The target was a serine/threonine kinase from Nostocales, possibly a single domain of it.

Target sequence: MNHPQQPREYDAVLGGNSPSPEGAAVLGGIEGVKLRLQNPDAKVRIAALEQAVNYGEQGLDLVIVCLNDESWNVEYAAYSLLKSRTEPTIKQILTEFDAPLKKYSTDYTSLRDCLALGKWKEADEETARVMLTVAKRDKEAWLDAEHIQNFSCKDIHIIDQLWVKYSNGHFGFSVQKRIYKMLGGTTKYNYKIWCKFGDYVGWRKGEKWLCYSDIEFDIRSSEGNLPLVGAVIGERIPPGWGEFGVPLWGLSPLLLRLVSCNI

Starting minibinder sequence: MTFQEALKLLHEAIEEVLEKFKVDNIYTTPGFRVNEKTGEVEYEFSGLKDYPEAIEYLDKRFKEKIEKKKKEEQ

This is the structural model for those sequences.
Amino acid sequence: MNHPQQPREYDAVLGGNSPSPEGAAVLGGIEGVKLRLQNPDAKVRIAALEQAVNYGEQGLDLVIVCLNDESWNVEYAAYSLLKSRTEPTIKQILTEFDAPLKKYSTDYTSLRDCLALGKWKEADEETARVMLTVAKRDKEAWLDAEHIQNFSCKDIHIIDQLWVKYSNGHFGFSVQKRIYKMLGGTTKYNYKIWCKFGDYVGWRKGEKWLCYSDIEFDIRSSEGNLPLVGAVIGERIPPGWGEFGVPLWGLSPLLLRLVSCNI
Amino acid sequence: MTFQEALKLLHEAIEEVLEKFKVDNIYTTPGFRVNEKTGEVEYEFSGLKDYPEAIEYLDKRFKEKIEKKKKEEQ
């Protein structure tokens, strides 16, 4: 005489509550993971993802679904967990996930990874590197006015979108343009407005323009502080030379290119 | 000379250029650095083709300001 299958009858309460331990078999199994993956708090969803990998193919399927999560934190947590897998189907899924970042003039997956991991200095350096590659200026290691004026709109759009997405709107060329316009900036050169911009975005402090070595590459820095890429735009830095300036936004055609690309 | 001093001279030269040529901007990408051990300033201005005389004048004026400042420091 066999008893009925144990039904999967339990749900965790949505809305941020942790499942109760009274239903230990319910809450400790994959059904508990499924319920926590519906929690509105991204931190709870990430914790559930980390547990999901312990539940075989069903758990792995849950992680794959999270590649489409509305929160980039959850999305990237899922990506990171899947990246260590060796299954051919998983590798194909990640190839497809990365494919949109490879349809531009260069591959943007490294920039995405730097940003998602909060490696802000590396992200700025990678931004400089990809811009040089797009402009075919890797050897020269800087862009002149004509290269900036003709810079690919599609490539500058994806660079900005990545910076905005992974900084939750704190960084990006579009953020810098918005701030500059908010302070009264136009295409007309105005040193006083440019100084106010520098003070706001943290490129200037105590009436002095900061050097690259003085910049804090941190999410807690001023809104619009990054990307800098100034070491590539408008300057060359051979070995043995000292400090170089923070970007000369008011002098650079970069503002004009952002406008013409509708950024 | 320091980076801050050289940057100030650059902005002064730019303002002079804008006034002389009656333009709102010259859209240059000043390649600009300072070797603070030697006081040497290295620069290269690039600009849009529409402003060749203004870029040339900027280069001249900035060079003159750098040389004047170097003499004052001796």

All structures and effects described here were computed rather than measured, and real binding may differ.

## P30R

When P30R was put into the binder, predicted affinity held. In the first strand, proline had packed against target L248 and L251. Arginine instead lay against target W142 and hydrogen-bonded to the G234 backbone, apparently an even exchange. The starting design remained the parent.

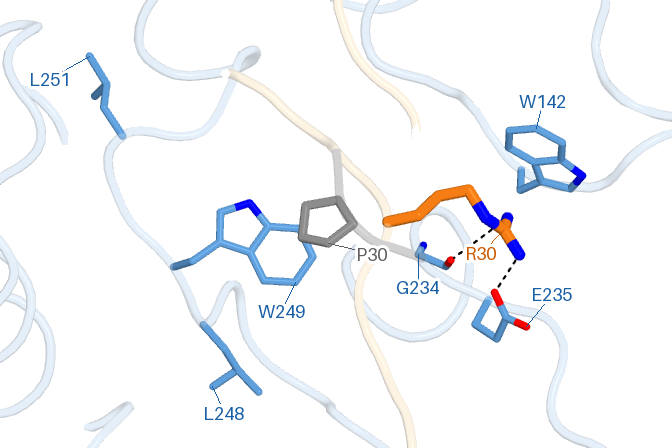
P30R near target W142, G234, L248 and L251, with the old side chain gray, the new one orange and target residues blue. In every panel, a dashed line is a polar contact in that particular model; only those that persist from model to model count as bonds in the text.

## E15D and E44N

For the E15D/E44N mutant, modelled binding strength persisted. Binder position 15, in the first helix, only grazed target Y189 with either residue. In the second strand, asparagine lost the contact that E44 had made with target W142, suggesting that this contact contributed little. Neither mutation was kept.

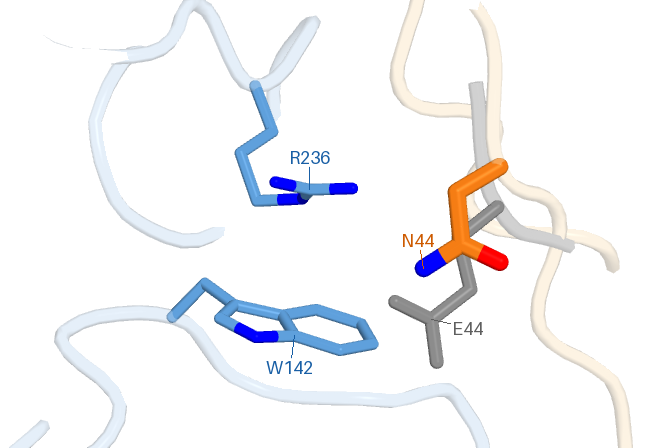
E44N beside target W142 and R236.

## S46K

S46K left predicted binding as it was. Lysine preserved this second-strand position's contact with target D144 but lost the serine's hydrogen bond to the A145 backbone. A new backbone hydrogen bond between binder V34 and target G242 may have compensated. The parent was retained.

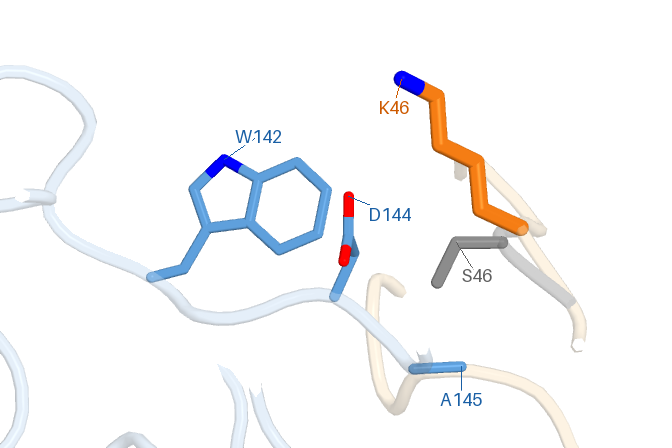
S46K with target W142, D144 and A145.

## E15Q

Expected affinity was unaltered by E15Q. Glutamate had been at the fringe of target Y189 and Y191, and glutamine only brushed Y189. With so little contact, the charge probably mattered little, and the mutation was not kept.

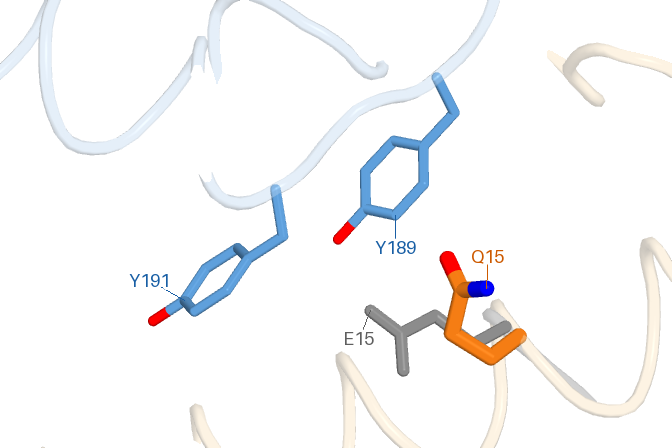
E15Q near target Y189 and Y191.

## S46A and K49R

With S46A and K49R in the binder, computed affinity held. Alanine touched target W142 in place of D144 and, lacking a hydroxyl, lost the hydrogen bond to A145, which again seemed dispensable. In the following loop, arginine remained as marginal to target E146 as lysine had been. The parent stood.

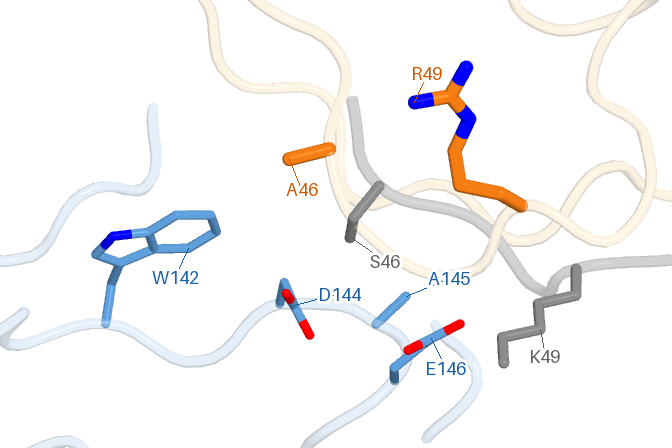
S46A and K49R with target W142, D144, A145 and E146.

## V34K and N35I

For the V34K/N35I mutant, predicted binding strength was about the same. Neither new first-strand residue kept a steady contact, whereas V34 had grazed target G242 and E243 and N35 had rested on W241. The binder shifted, and its F3 and F32 took over packing on W241 from R33, N35 and E42, perhaps offsetting the losses. The pair was not carried forward.

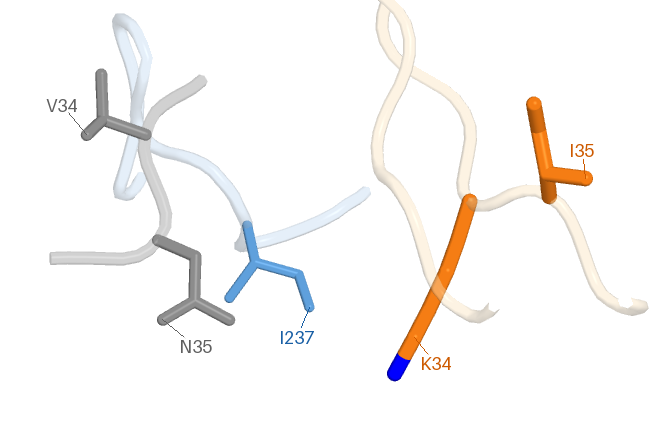
V34K and N35I near target I237, with the old binder laid onto the new pose.

## L10F and N25L

L10F with N25L greatly weakened predicted binding. In the first helix, the larger F10 reached target W249, where leucine had only skimmed L248. In the loop, L25 still touched target Y189, but its nonpolar side chain could not reproduce the asparagine's hydrogen bonds to the T187 and G250 backbones. The binder moved, and its D24 lost a backbone hydrogen bond to Y189. Either added bulk or lost polarity could have been responsible, and both mutations were discarded.

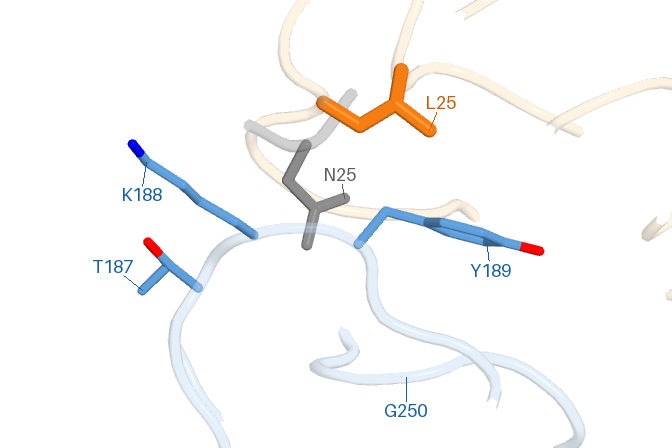
N25L with target T187, K188, Y189 and G250.

## E40M and E42I

Expected affinity was severely compromised by E40M with E42I, both in the second strand. Position 40 had no steady contact before or after, while isoleucine lost the glutamate's packing on target W241. The pose changed, separating binder Y27, T29 and R33 from target P253, A145 and W241, respectively. Earlier mutants had tolerated losing the E42 contact, so the wider displacement was the likelier cause. The parent was retained.

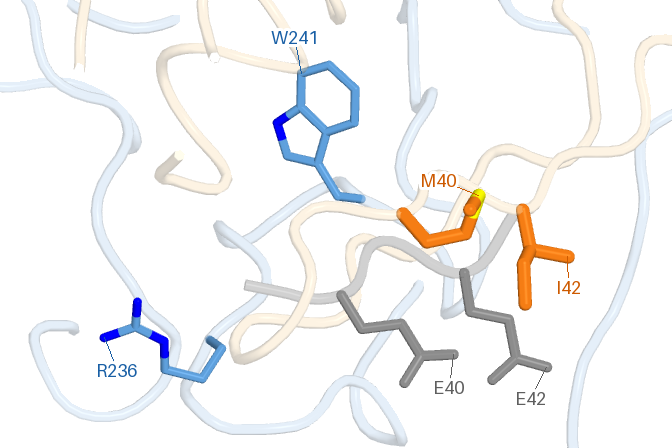
E40M and E42I near target R236 and W241.

## E42K

When E42K was introduced, predicted affinity rose. Lysine packed on target W241 as glutamate had, and binder R33 gained packing and a salt bridge with target E235. A long, positive side chain can lie favorably against an aromatic ring, and removing a nearby negative charge may also have freed R33 to pair with the target. This mutant became the parent.

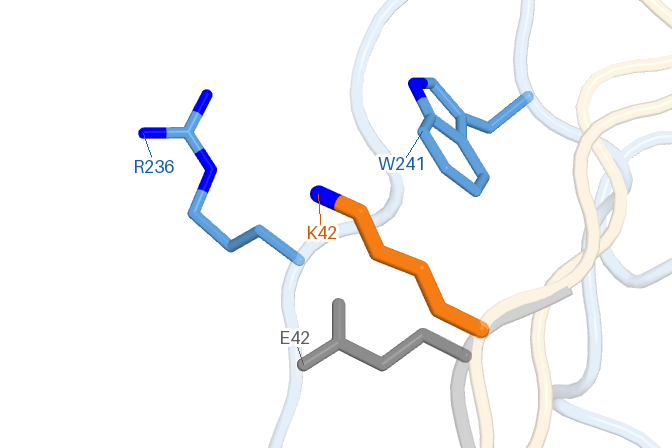
E42K beside target R236 and W241.

## H11F

For the H11F mutant, modelled binding strength shrank sharply. From the first helix, histidine had hydrogen-bonded to target Y189 and packed on Y191. Phenylalanine offers a ring without polar atoms, which suggested that this site needed the histidine's hydrogen bonding or smaller size. The mutant could not be placed reliably on the target, so its contacts were uncertain, and it was discarded.

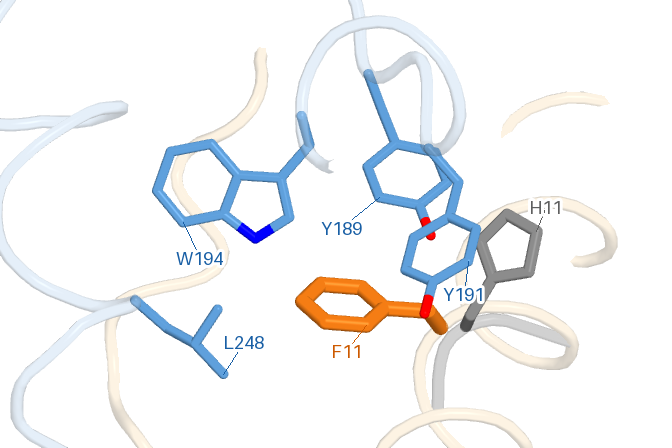
H11F among target Y189, Y191, W194 and L248.

## F32I

F32I greatly weakened predicted binding. In the parent, this first-strand phenylalanine packed against target F244, whereas the shorter, branched isoleucine made no steady contact. The binder settled differently, gaining contacts around target Y189 and Y191 but losing those of its D24 with K188 and the Y189 backbone. The aromatic ring may therefore have helped to seat the binder. The parent was unchanged.

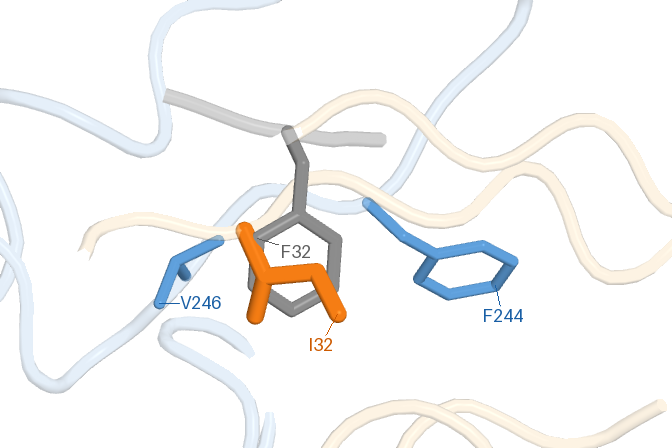
F32I near target F244 and V246.

## Q4N and D50E

Expected affinity was improved by Q4N with D50E. In the first helix, the shorter asparagine kept the contact with target K208 and the hydrogen bond to the W209 backbone, and added packing on W209. In the loop, D50 had made no steady contact, while E50 approached target E146, a like-charge pairing that would not itself be expected to help. Elsewhere, binder E44 gained a salt bridge with target R236, and R33 moved from target E235 to E243. Neither mutation could be credited alone, and both joined E42K in the new parent.

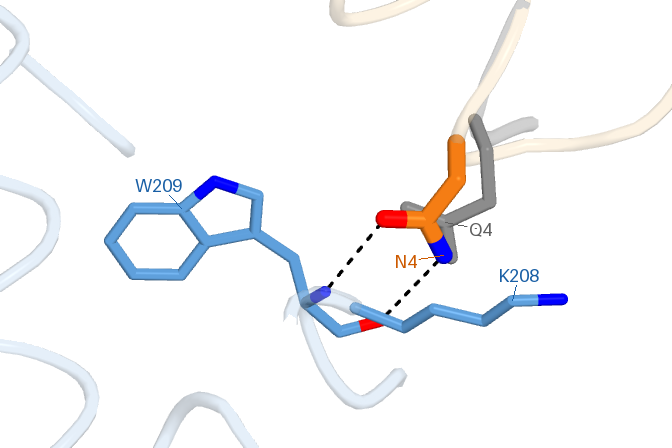
Q4N with target K208 and W209.

## G31R and R33F

With G31R and R33F in the first strand, computed affinity held. R31 packed on target W142, but the glycine's backbone hydrogen bond to G234 disappeared. F33 touched only target I237, where arginine had also reached W241, E243 and F244. Binder E44 lost its salt bridge as well. The contacts did not readily explain this tolerance, and the pair was not kept.

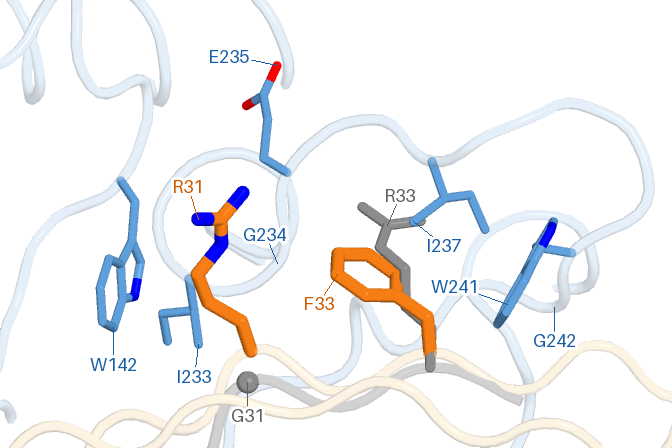
G31R and R33F with target W142, G234, I237 and W241.

## V34M

For the V34M mutant, predicted binding strength shrank. In this parent, V34 formed a backbone hydrogen bond with target E243, while methionine merely brushed W241 and G242. Binder R33 also left E243, and E44 parted from target R236. Valine favors a strand conformation and may have held the backbone in place, which could explain why the earlier V34K, in a parent without this bond, was tolerated. Valine was retained.

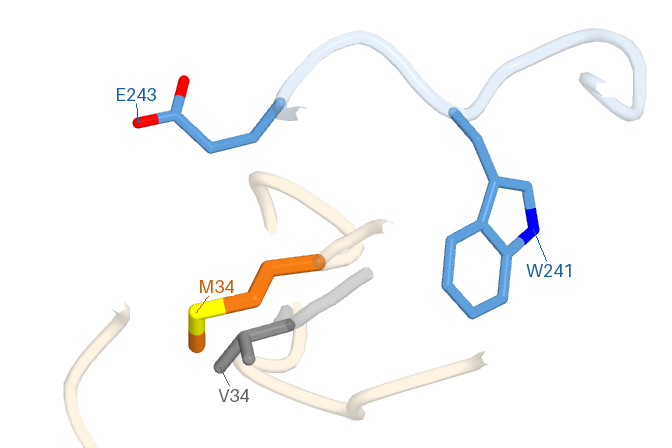
V34M beside target W241 and E243.

## L18I and E44P

L18I with E44P greatly weakened modelled binding. Position 18, in the first helix, packed on target Y189 with either residue. Proline exchanged the E44 salt bridge to target R236 for contact with W249, and the binder shifted, losing the D24 backbone hydrogen bond and N25 packing at target Y189. As the salt bridge had been lost before without cost, distortion of the second strand by proline was a plausible cause, although L18I was not excluded. Both were discarded.

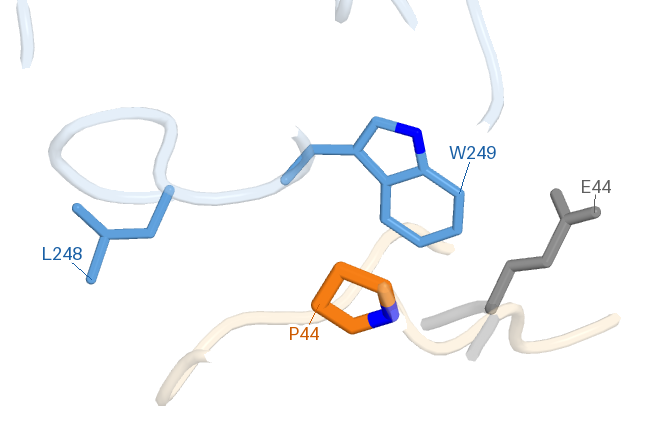
E44P near target L248 and W249, with the old binder laid onto the new pose.

## H11Y and I14F

Expected affinity was severely compromised by H11Y with I14F. Both first-helix positions still packed on target Y189, and Y11 also touched Y191, but the histidine's hydrogen bond was gone. The binder was displaced, and its D24 lost hold of target K188 and the Y189 backbone. The larger rings may have crowded this site, consistent with H11F, though their effects were not separated. The parent stood.

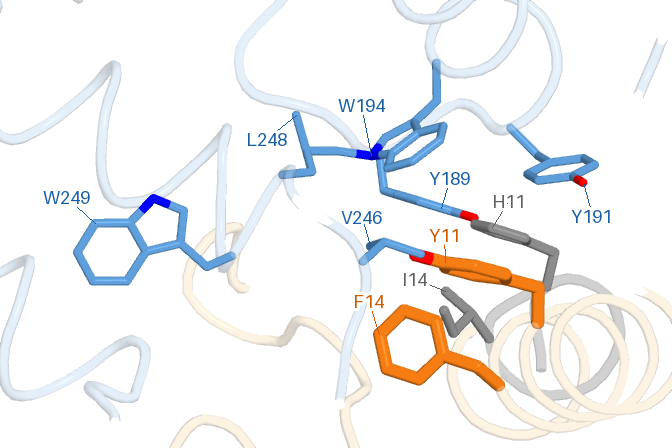
H11Y and I14F among target Y189, Y191, W194, L248 and W249.

## F3I and E40D

When F3I and E40D were introduced, predicted affinity held. At the start of the first helix, isoleucine kept the contact with target G245 and added C211 and F244, while binder L7 lost L248. Position 40, which touched target W241 in this parent, still did so as aspartate. Both substitutions preserved the general chemistry of their sites, and neither was carried forward.

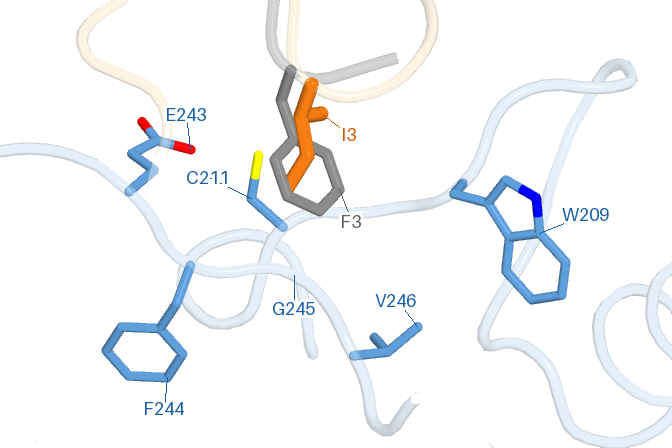
F3I with target W209, C211, F244 and G245.

## Final design and target preferences

The best design carried Q4N, E42K and D50E. It was predicted to bind far better than the starting design, with a confidently modelled interface.

Final sequence: MTFNEALKLLHEAIEEVLEKFKVDNIYTTPGFRVNEKTGEVKYEFSGLKEYPEAIEYLDKRFKEKIEKKKKEEQ

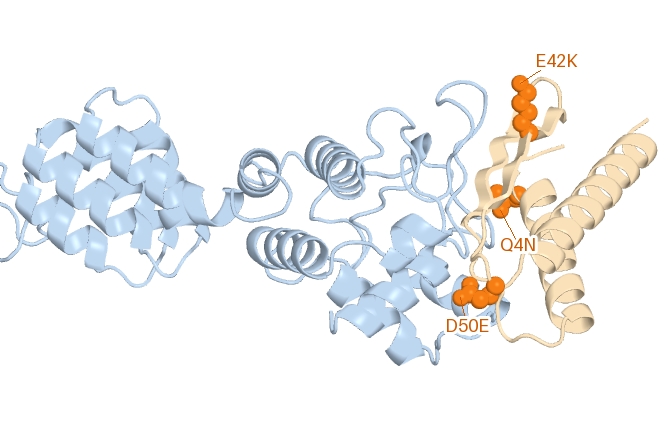
The final complex, with the target pale blue, the binder pale orange and side chains that differ from the start as orange spheres.

The predictions favored a precise fit around target Y189: histidine at binder position 11, aliphatic packing from I14 and L18, and hydrogen bonds from the D24 backbone to Y189 and from N25 to the target T187 backbone. Every mutant reported to lose that D24 bond had much weaker predicted binding. Binder Y27 and T29 covered target P253 nearby, while an amide at position 4 and hydrophobic L7 engaged target W209.

Along the target loop from G234 to F244, the predictions favored an aromatic residue at binder position 32, although its direct contact was not steady in the final model, valine at 34 for backbone pairing with target E243, and lysine at 42 against target W241. Binder positions 3, 15, 30, 31, 33, 35, 46 and 49 tolerated the substitutions tried. The predictions disfavored larger rings at position 11, isoleucine at 32 and methionine at 34. On the less certain evidence of paired mutations, they also argued against added bulk at 10 and 14, leucine at 25, hydrophobic replacements at 40 and 42, and proline in the second strand.